Mutating a minibinder against a lipoprotein

The target is a lipoprotein, or possibly one domain of it: MKALAALSLTLLLTACMSNDVQKAENTLKLFHCTGIESSQMQHNSVTQYYEHSLYSSKSKAESYIEQYKNGEESFEIPLSEVVTQQYELYKSACQNLGGIPAKEPS

The starting minibinder is: SEALRRATRRAKAILRRILRLMRRGDPEARRQIVRLFEEFMRVVRADPPEYLREAVEETVAQAREVLEEFMAHPERARELIPRLARIFFRYF

Predicted starting complex, target first:
């Protein structure tokens, strides 16, 4: 049955791509930072960089996953790697702002 | 800010075109990449917020290194494209 064979192959290919998406979405669960005391924070260009980096890295990770799922972006590297790069920026920003980054998804 | 968002969208469009052109490797594609990278530098350097200046210059320096290697060895496009993509999608 050609139609059943073609459907099965399509499902297998979809499952492989869903694996990369699932890895990226699991990494996205790590994008939380606690313990930042805004009343103690100084406003200078270093703090502004990390505040921007904290917000933008999470926003980019969310957007990249959506763009990938919609077929709007290929990235030329695995989606999970793109999202992991954003998590590295997020974690660094969290730590430099005096926060406590997530260590593992719950 | 609206100006930062507009510059980011333009920079992304330029980067995507560079990545596509690297797959061709012909002399016209290489000339277009040079022009596009010059435009990319102009766009990201025009008036960046002070807190982004180091990130902009780091991106430019790293991208220049990869593109110079591509111009010298266009047959290495398959390995250089992912390196450039990693640089670009870190910040854009």
């Amino acid at each position: 049955m050609k139609a059943l064979a073609a459907l099965s192959l399509t499902l297998l290919l979809t499952a492989c791509m869903s694996n990369d998406v699932q890895k990226a979405e699991n990494t996205l669960k790590l994008f939380h930072c606690t313990g930042i005391e805004s009343s103690q924070m100084q406003h200078n260009s270093v703090t502004q960089y990390y505040e921007h980096s904290l917000y933008s890295s999470k926003s980019k990770a969310e957007s990249y996953i959506e763009q990938y799922k919609n077929g709007e972006e290929s990235f030329e590297i695995p989606l999970s790697e793109v999202v992991t790069q954003q998590y590295e920026l997020y974690k660094s920003a969290c730590q430099n702002l005096g926060g406590i980054p997530a260590k593992e998804p719950s | 800010s609206e100006a930062l968002r507009r510059a980011t969208r333009r920079a992304k469009a330029i980067l995507r075109r560079i990545l596509r052109l690297m797959r061709r490797g012909d002399p016209e594609a290489r000339r277009q990449i040079v022009r596009l990278f010059e435009e990319f530098m102009r766009v990201v350097r025009a008036d960046p917020p002070e807190y982004l200046r180091e990130a902009v210059e780091e991106t430019v320096a790293q991208a220049r290194e990869v593109l110079e290697e591509f111009m010298a060895h266009p047959e290495r496009a398959r390995e250089l494209i992912p390196r450039l993509a990693r640089i670009f999608f870190r910040y854009f």

Every structure and every effect on binding below is a computer prediction, not a measurement.

Does Phe92 to Ser make this binder stickier to the target? No, it is predicted to be far less sticky. Phe92 ends the binder chain, with its backbone hydrogen-bonded to target Tyr64. Serine has the same backbone atoms, yet the mutant cannot be placed reliably on the target, so the large ring may help position the tail. The starting design remains the incumbent, the best design so far, on which each mutant is built.

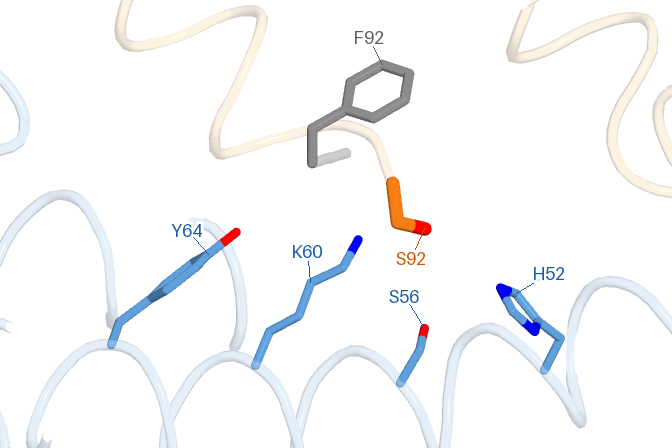
Phe92 to Ser is overlaid on the incumbent's pose, with the old side chain gray, the new one orange, and target His52, Ser56, Lys60 and Tyr64 blue. The close-ups each come from a single predicted structure, whose polar contacts are dashed; only those that persist from model to model count as bonds in the text.

Would Arg86 to Asn be a step backward for this binder? Yes, predicted binding worsens sharply. From helix 4, Arg86 lies against target Ile77 and Glu81, forms a salt bridge with Glu81, and hydrogen-bonds through its backbone to Gln85. Short, neutral asparagine cannot replace that charge pairing, which may be why no convincing complex emerges. Arg86 stays.

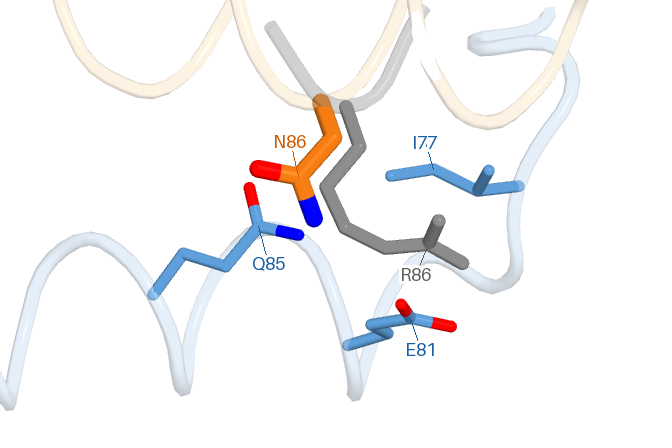
Arg86 to Asn is shown with target Ile77, Glu81 and Gln85.

True or false: Phe92 to Gln would boost the binder's affinity for the target. False; computed affinity falls steeply. The backbone bond to target Tyr64 again gives way to an uncertain placement. Glutamine is longer than serine but also polar, suggesting that the tail needs a hydrophobic or aromatic side chain. Phe92 is retained.

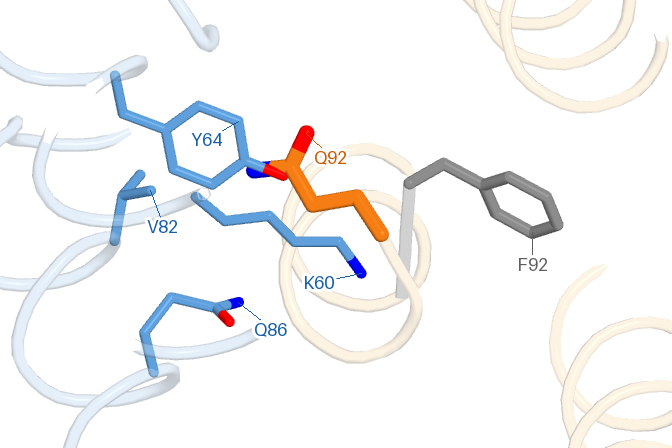
Phe92 to Gln is overlaid on the incumbent's pose beside target Lys60, Tyr64, Val82 and Gln86.

Does Arg86 to Ser make the binder stickier? No, it is modelled as less sticky and is set aside. Serine makes a hydrogen bond to target Gln85, but the salt bridge to Glu81 and the packing against Ile77 and Glu81 disappear. As with asparagine, polarity alone seems a poor substitute for arginine's reach and charge.

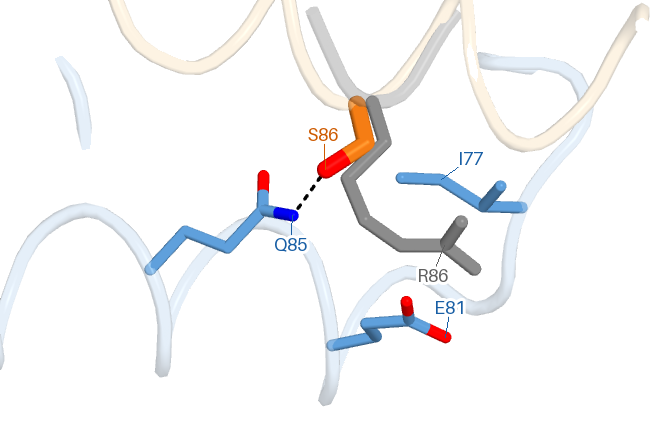
Arg86 to Ser appears beside target Ile77, Glu81 and Gln85.

Would Leu52 to Arg together with Arg90 to Ala be a step backward? Yes, expected binding is far worse, and neither is kept. In the incumbent, Leu52 on helix 3 grazes target Tyr49 and His52, while Arg90 on helix 4 rests against target Leu89 and bonds through its backbone to Gln86. The mutant has no dependable bound arrangement. Either the new charge near aromatic rings or the shortened side chain could be responsible.

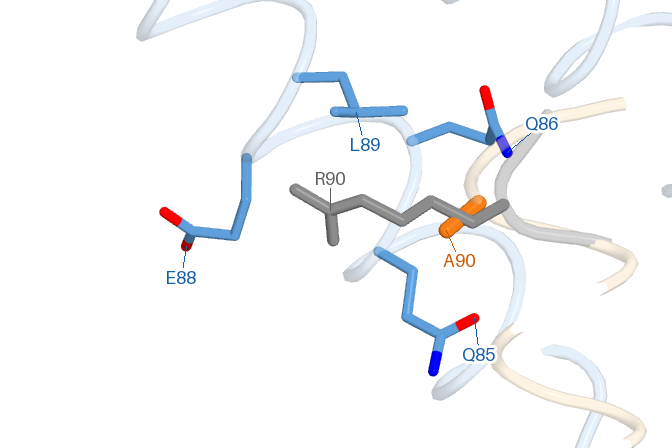
Arg90 to Ala is shown with target Gln85, Gln86, Glu88 and Leu89.

True or false: Phe89 to His would raise affinity. False; predicted affinity goes down, and Phe89 stays. At this helix 4 position, histidine keeps the contacts with target Phe75 and Gln86 and adds Val82, but gives up Glu73 and the backbone bond to Tyr64. Binder Tyr51 and Leu52 gain packing, while Arg90 and Tyr91 lose their backbone bonds to target Gln86 and Lys60. A smaller, more polar ring probably suits this largely hydrophobic patch less well.

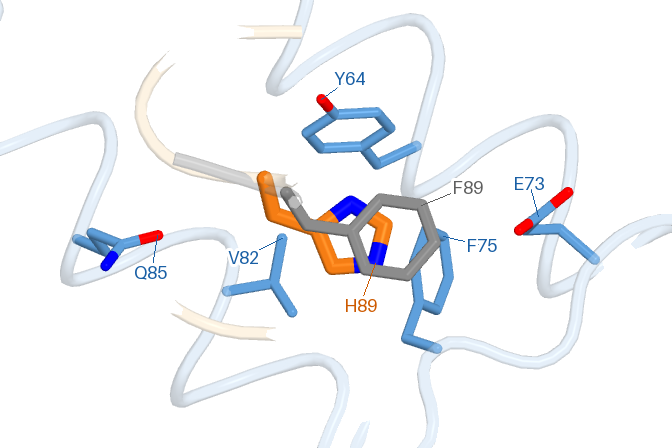
Phe89 to His is drawn among target Tyr64, Glu73, Phe75, Val82 and Gln85.

Does Ala85 to Tyr make the binder stickier? No, the prediction is that it becomes much less sticky. Ala85 on helix 4 only brushes target Phe75, Glu76 and Ile77, and with tyrosine there the binder finds no clear position. Light contact need not mean spare room, and the bulky ring may collide with this target loop. Alanine remains.

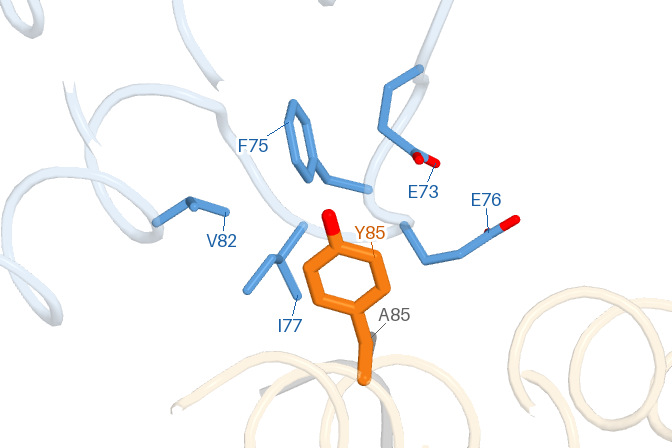
Ala85 to Tyr is overlaid on the incumbent's pose near target Glu73, Phe75, Glu76, Ile77 and Val82.

Would Ile87 to Val combined with Phe89 to His set the binder back? Yes, modelled binding worsens, and the pair is dropped. Position 87 on helix 4 makes no lasting target contact with either side chain. His89 again holds target Phe75, Val82 and Gln86 while losing Tyr64 and Glu73. Binder Leu19 gains packing against target Glu76, and binder Arg90 a backbone bond to Lys60, but adding valine does not rescue the histidine mutant.

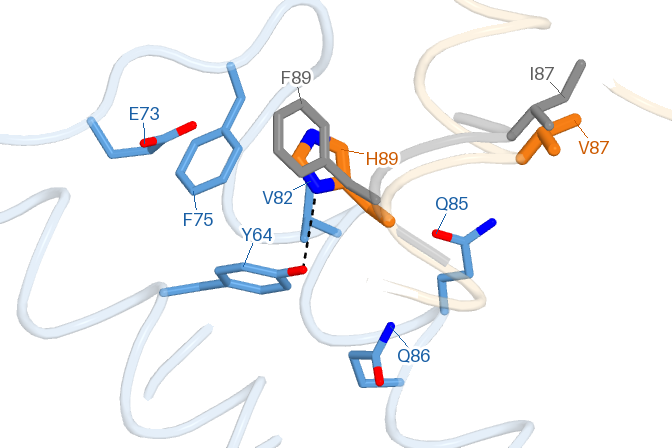
Phe89 to His and Ile87 to Val are shown with target Tyr64, Glu73, Phe75, Val82, Gln85 and Gln86.

True or false: Leu19 to Ile would boost affinity. True, computed affinity goes up. Leu19 on helix 1 only skims target Glu76, whereas isoleucine settles against it, perhaps because branching nearer the backbone fits better. Binder Lys12 gains a salt bridge to target Glu73 and binder Phe89 gains packing against Tyr64, although binder Tyr51 loses Gln48. This mutant becomes the incumbent.

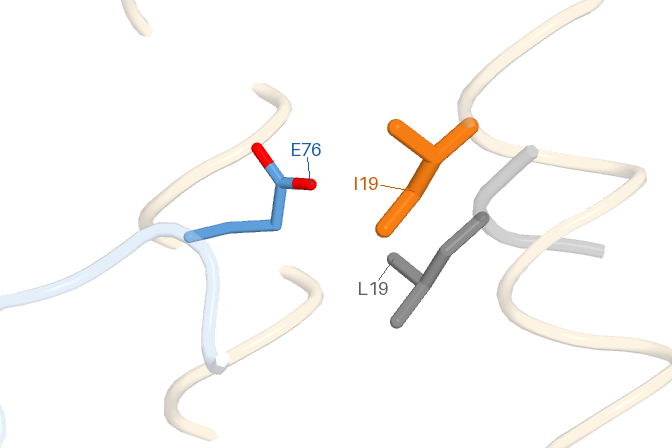
Leu19 to Ile is shown next to target Glu76.

Would Arg86 to Tyr be a step backward? Yes, a large one in predicted binding, so the incumbent stands. Arginine touches target Ile77 and Gln85 and pairs with Glu81, while the tyrosine mutant has no trustworthy placement. Bulk without positive charge apparently cannot do this job either.

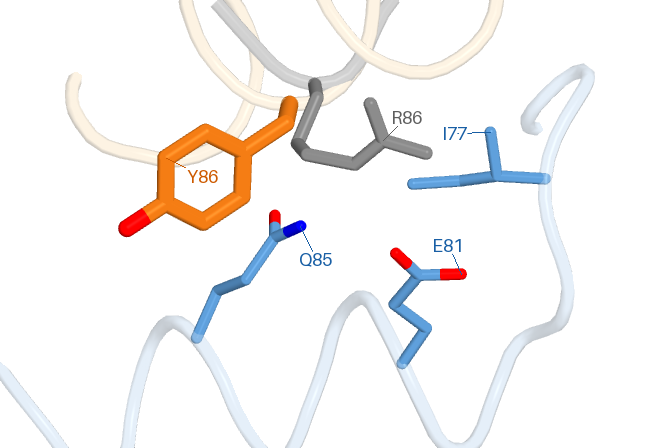
Arg86 to Tyr is drawn with target Ile77, Glu81 and Gln85.

Do Thr59 to Ser and Ile87 to Val together make the binder stickier? Yes, it is predicted to be stickier, and both join Ile19 in the incumbent. Neither position, on helices 3 and 4 respectively, has a stable target contact before or after. Elsewhere, binder Tyr51 gains packing against target Ser45 and Gln48, and binder Leu52 against Tyr49. Binder Lys12 loses its salt bridge, and Phe89 loses its Glu73 contact and backbone bond to Tyr64. The smaller side chains may let the helices settle differently, but neither mutation can be credited alone.

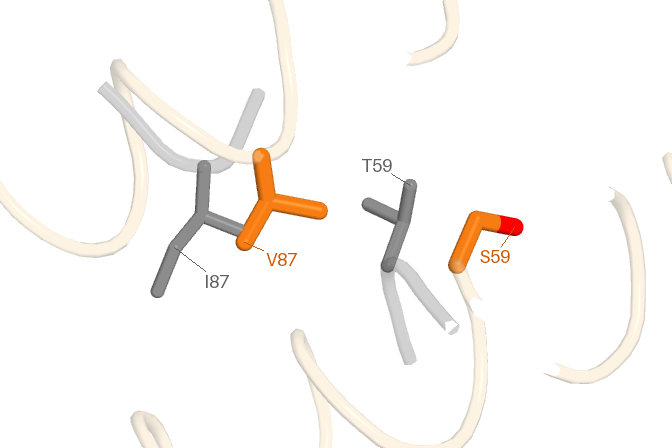
Thr59 to Ser and Ile87 to Val are shown, with no target residue near enough to draw.

True or false: Glu50 to Gln would increase affinity. False; expected affinity stays about level. Both side chains, on helix 3, make only glancing contact with target Ser45, so the negative charge seems to matter little here. The incumbent keeps Glu50.

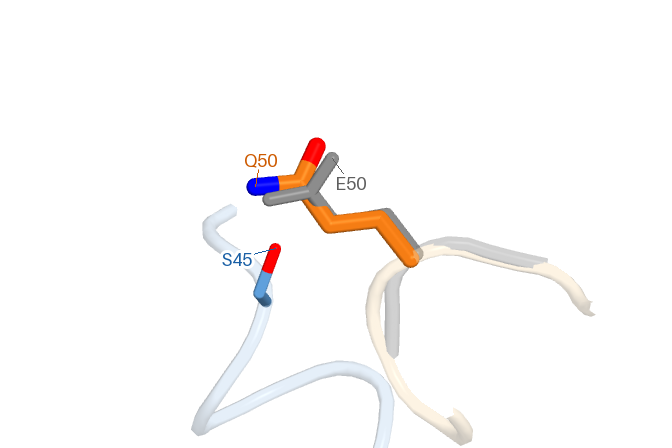
Glu50 to Gln appears beside target Ser45.

Does Phe89 to Tyr make the binder stickier? No, it is computed to be less sticky. Both rings nestle against target Tyr64, Phe75, Ile77 and Val82, with the backbone bonded to Gln86, so the contacts do not explain the drop. Burying tyrosine's hydroxyl may be costly, in keeping with the result for polar histidine. Phe89 stays.

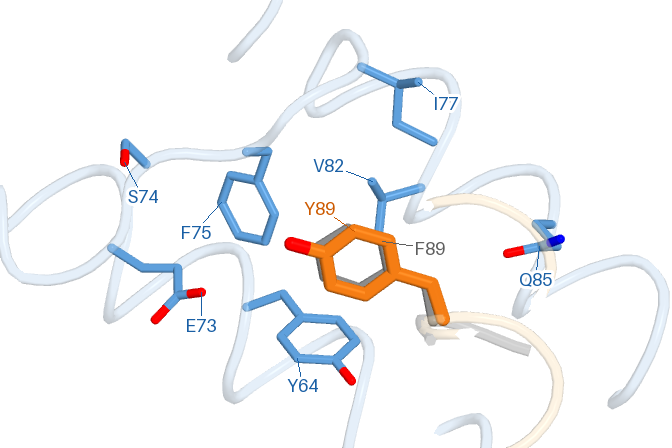
Phe89 to Tyr is shown among target Tyr64, Glu73, Ser74, Phe75, Ile77, Val82 and Gln85.

Would Phe88 to Met be a step backward? No, it is a predicted step forward, and Met88 enters the incumbent. Phe88 on helix 4 lightly touches target Tyr64, and methionine adds only faint contact with Glu73 and Glu76. The clearer changes are on binder helix 1, where Lys12 regains its salt bridge to target Glu73, and Arg16 gains one to Glu76 plus a hydrogen bond to the backbone of target Ser74. A slimmer, flexible side chain may let that helix meet the acidic loop more closely.

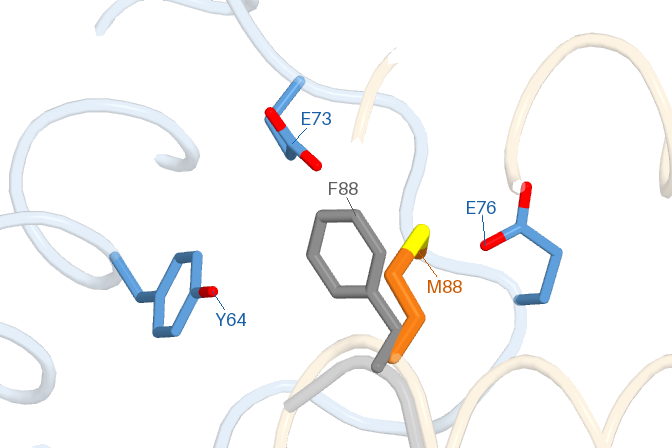
Phe88 to Met is drawn with target Tyr64, Glu73 and Glu76.

True or false: Leu4 to Lys with Arg90 to Thr would boost affinity. False; modelled affinity drops a long way, and both are discarded. Position 4 on helix 1 loses its slight contact with target His52. Arg90 lies along target Gln85 and Leu89 with a backbone bond to Gln86, whereas threonine merely grazes Lys60, Gln85 and Leu89. The salt bridges just gained by binder Lys12 and Arg16 also vanish, as does Arg86's backbone bond to target Gln85. Losing the long arginine is a plausible cause, but the lysine could contribute.

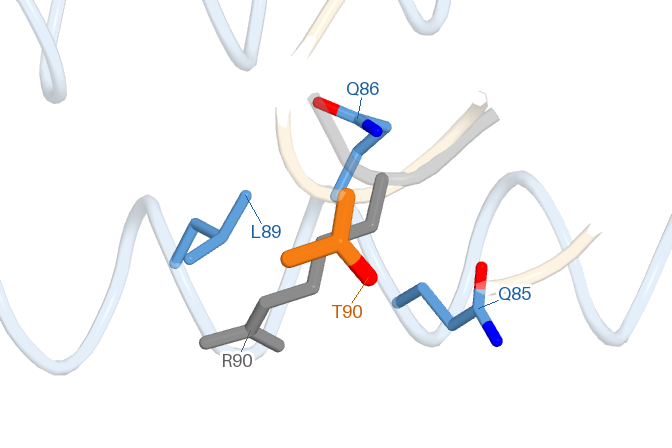
Arg90 to Thr is shown with target Gln85, Gln86 and Leu89.

Does Pro27 to Glu make the binder stickier? No, it is predicted to be about equally sticky. Neither residue at this helix 2 position engages the target steadily, which probably explains why changing both charge and backbone flexibility does so little. Pro27 remains.

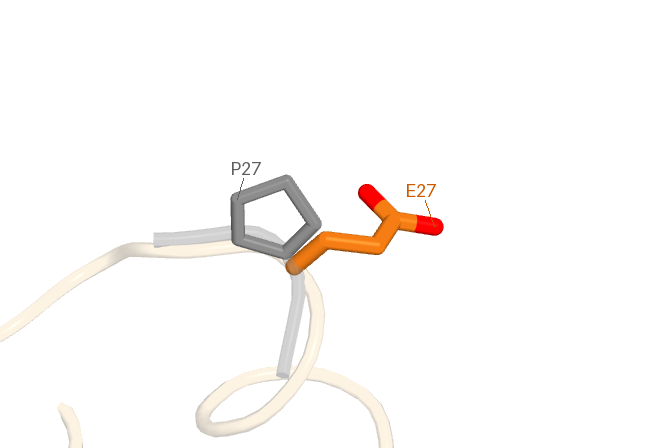
Pro27 to Glu is shown, with no target residue close enough to include.

Would Phe89 to Met set the binder back? Yes, computed binding worsens greatly, and the incumbent is unchanged. Methionine still meets target Tyr64, Phe75, Val82 and Gln86 but loses Glu73 and Ile77. Binder Lys12 loses its bridge to Glu73, and Arg16 its links to Ser74 and Glu76. Being hydrophobic seems insufficient here, and the flat, rigid ring may brace the target loop that helix 1 grips.

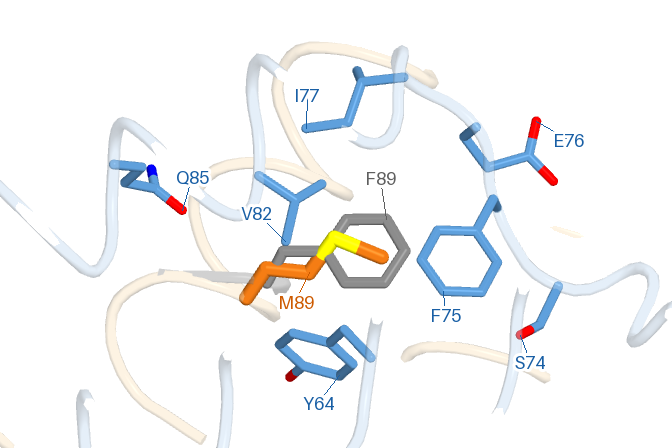
Phe89 to Met is drawn among target Tyr64, Ser74, Phe75, Glu76, Ile77, Val82 and Gln85.

True or false: Arg23 to Gly with Arg90 to Asp would raise affinity. False; predicted affinity plunges, and neither is adopted. Arg23 on helix 1 forms a salt bridge with target Glu76, and Arg90 engages target Gln85, Gln86 and Leu89, but the mutant yields no credible complex. Glycine removes a charge partner and can loosen a helix, while aspartate is short and brings negative charge toward an acidic surface. Their effects cannot be separated here.

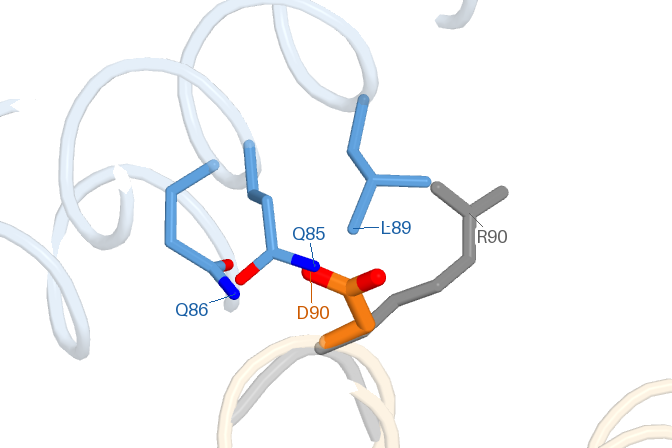
Arg90 to Asp is overlaid on the incumbent's pose beside target Gln85, Gln86 and Leu89.

The best design overall carries Leu19 to Ile, Thr59 to Ser, Ile87 to Val and Phe88 to Met, and is predicted to bind far better than the start. Its sequence is: SEALRRATRRAKAILRRIIRLMRRGDPEARRQIVRLFEEFMRVVRADPPEYLREAVEESVAQAREVLEEFMAHPERARELIPRLARVMFRYF

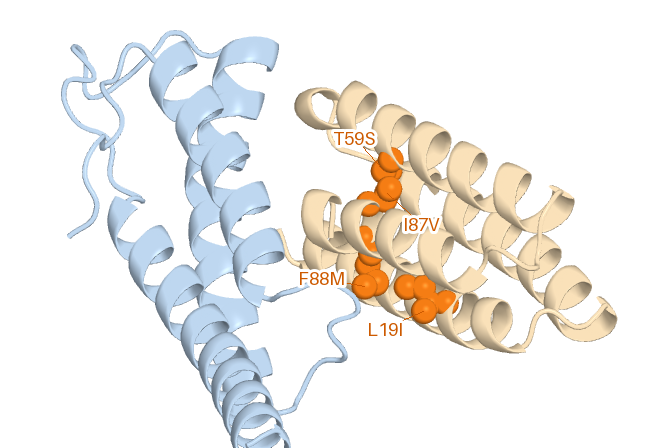
The whole final complex shows the target in pale blue and the binder in pale orange, with side chains that differ from the start as orange spheres.

For this target, the predictions favor positive side chains facing its glutamates: binder Lys12, Arg16 and Arg23 at the loop bearing Glu73 and Glu76, and Arg86 at Glu81. They also favor a nonpolar aromatic ring at binder position 89, set among target Tyr64, Phe75, Ile77 and Val82, and phenylalanine at position 92. The backbones of binder Arg90, Tyr91 and Phe92 bond to target Gln86, Lys60 and Tyr64, respectively. Binder Ile19, Ile81 and a small Ala85 pack around target Glu76, while binder Tyr51 and Leu52 cover target Tyr49 and His52.

Around these anchors, the predictions favor modest changes of shape: isoleucine at 19, methionine at 88, and Ser59 paired with Val87. They argue against removing the charge at 86, putting a bulky ring at 85, making 92 polar, or exchanging Phe89 for a more polar ring or a flexible chain. Arg90 also looks worth keeping, though it is only ever replaced alongside another mutation.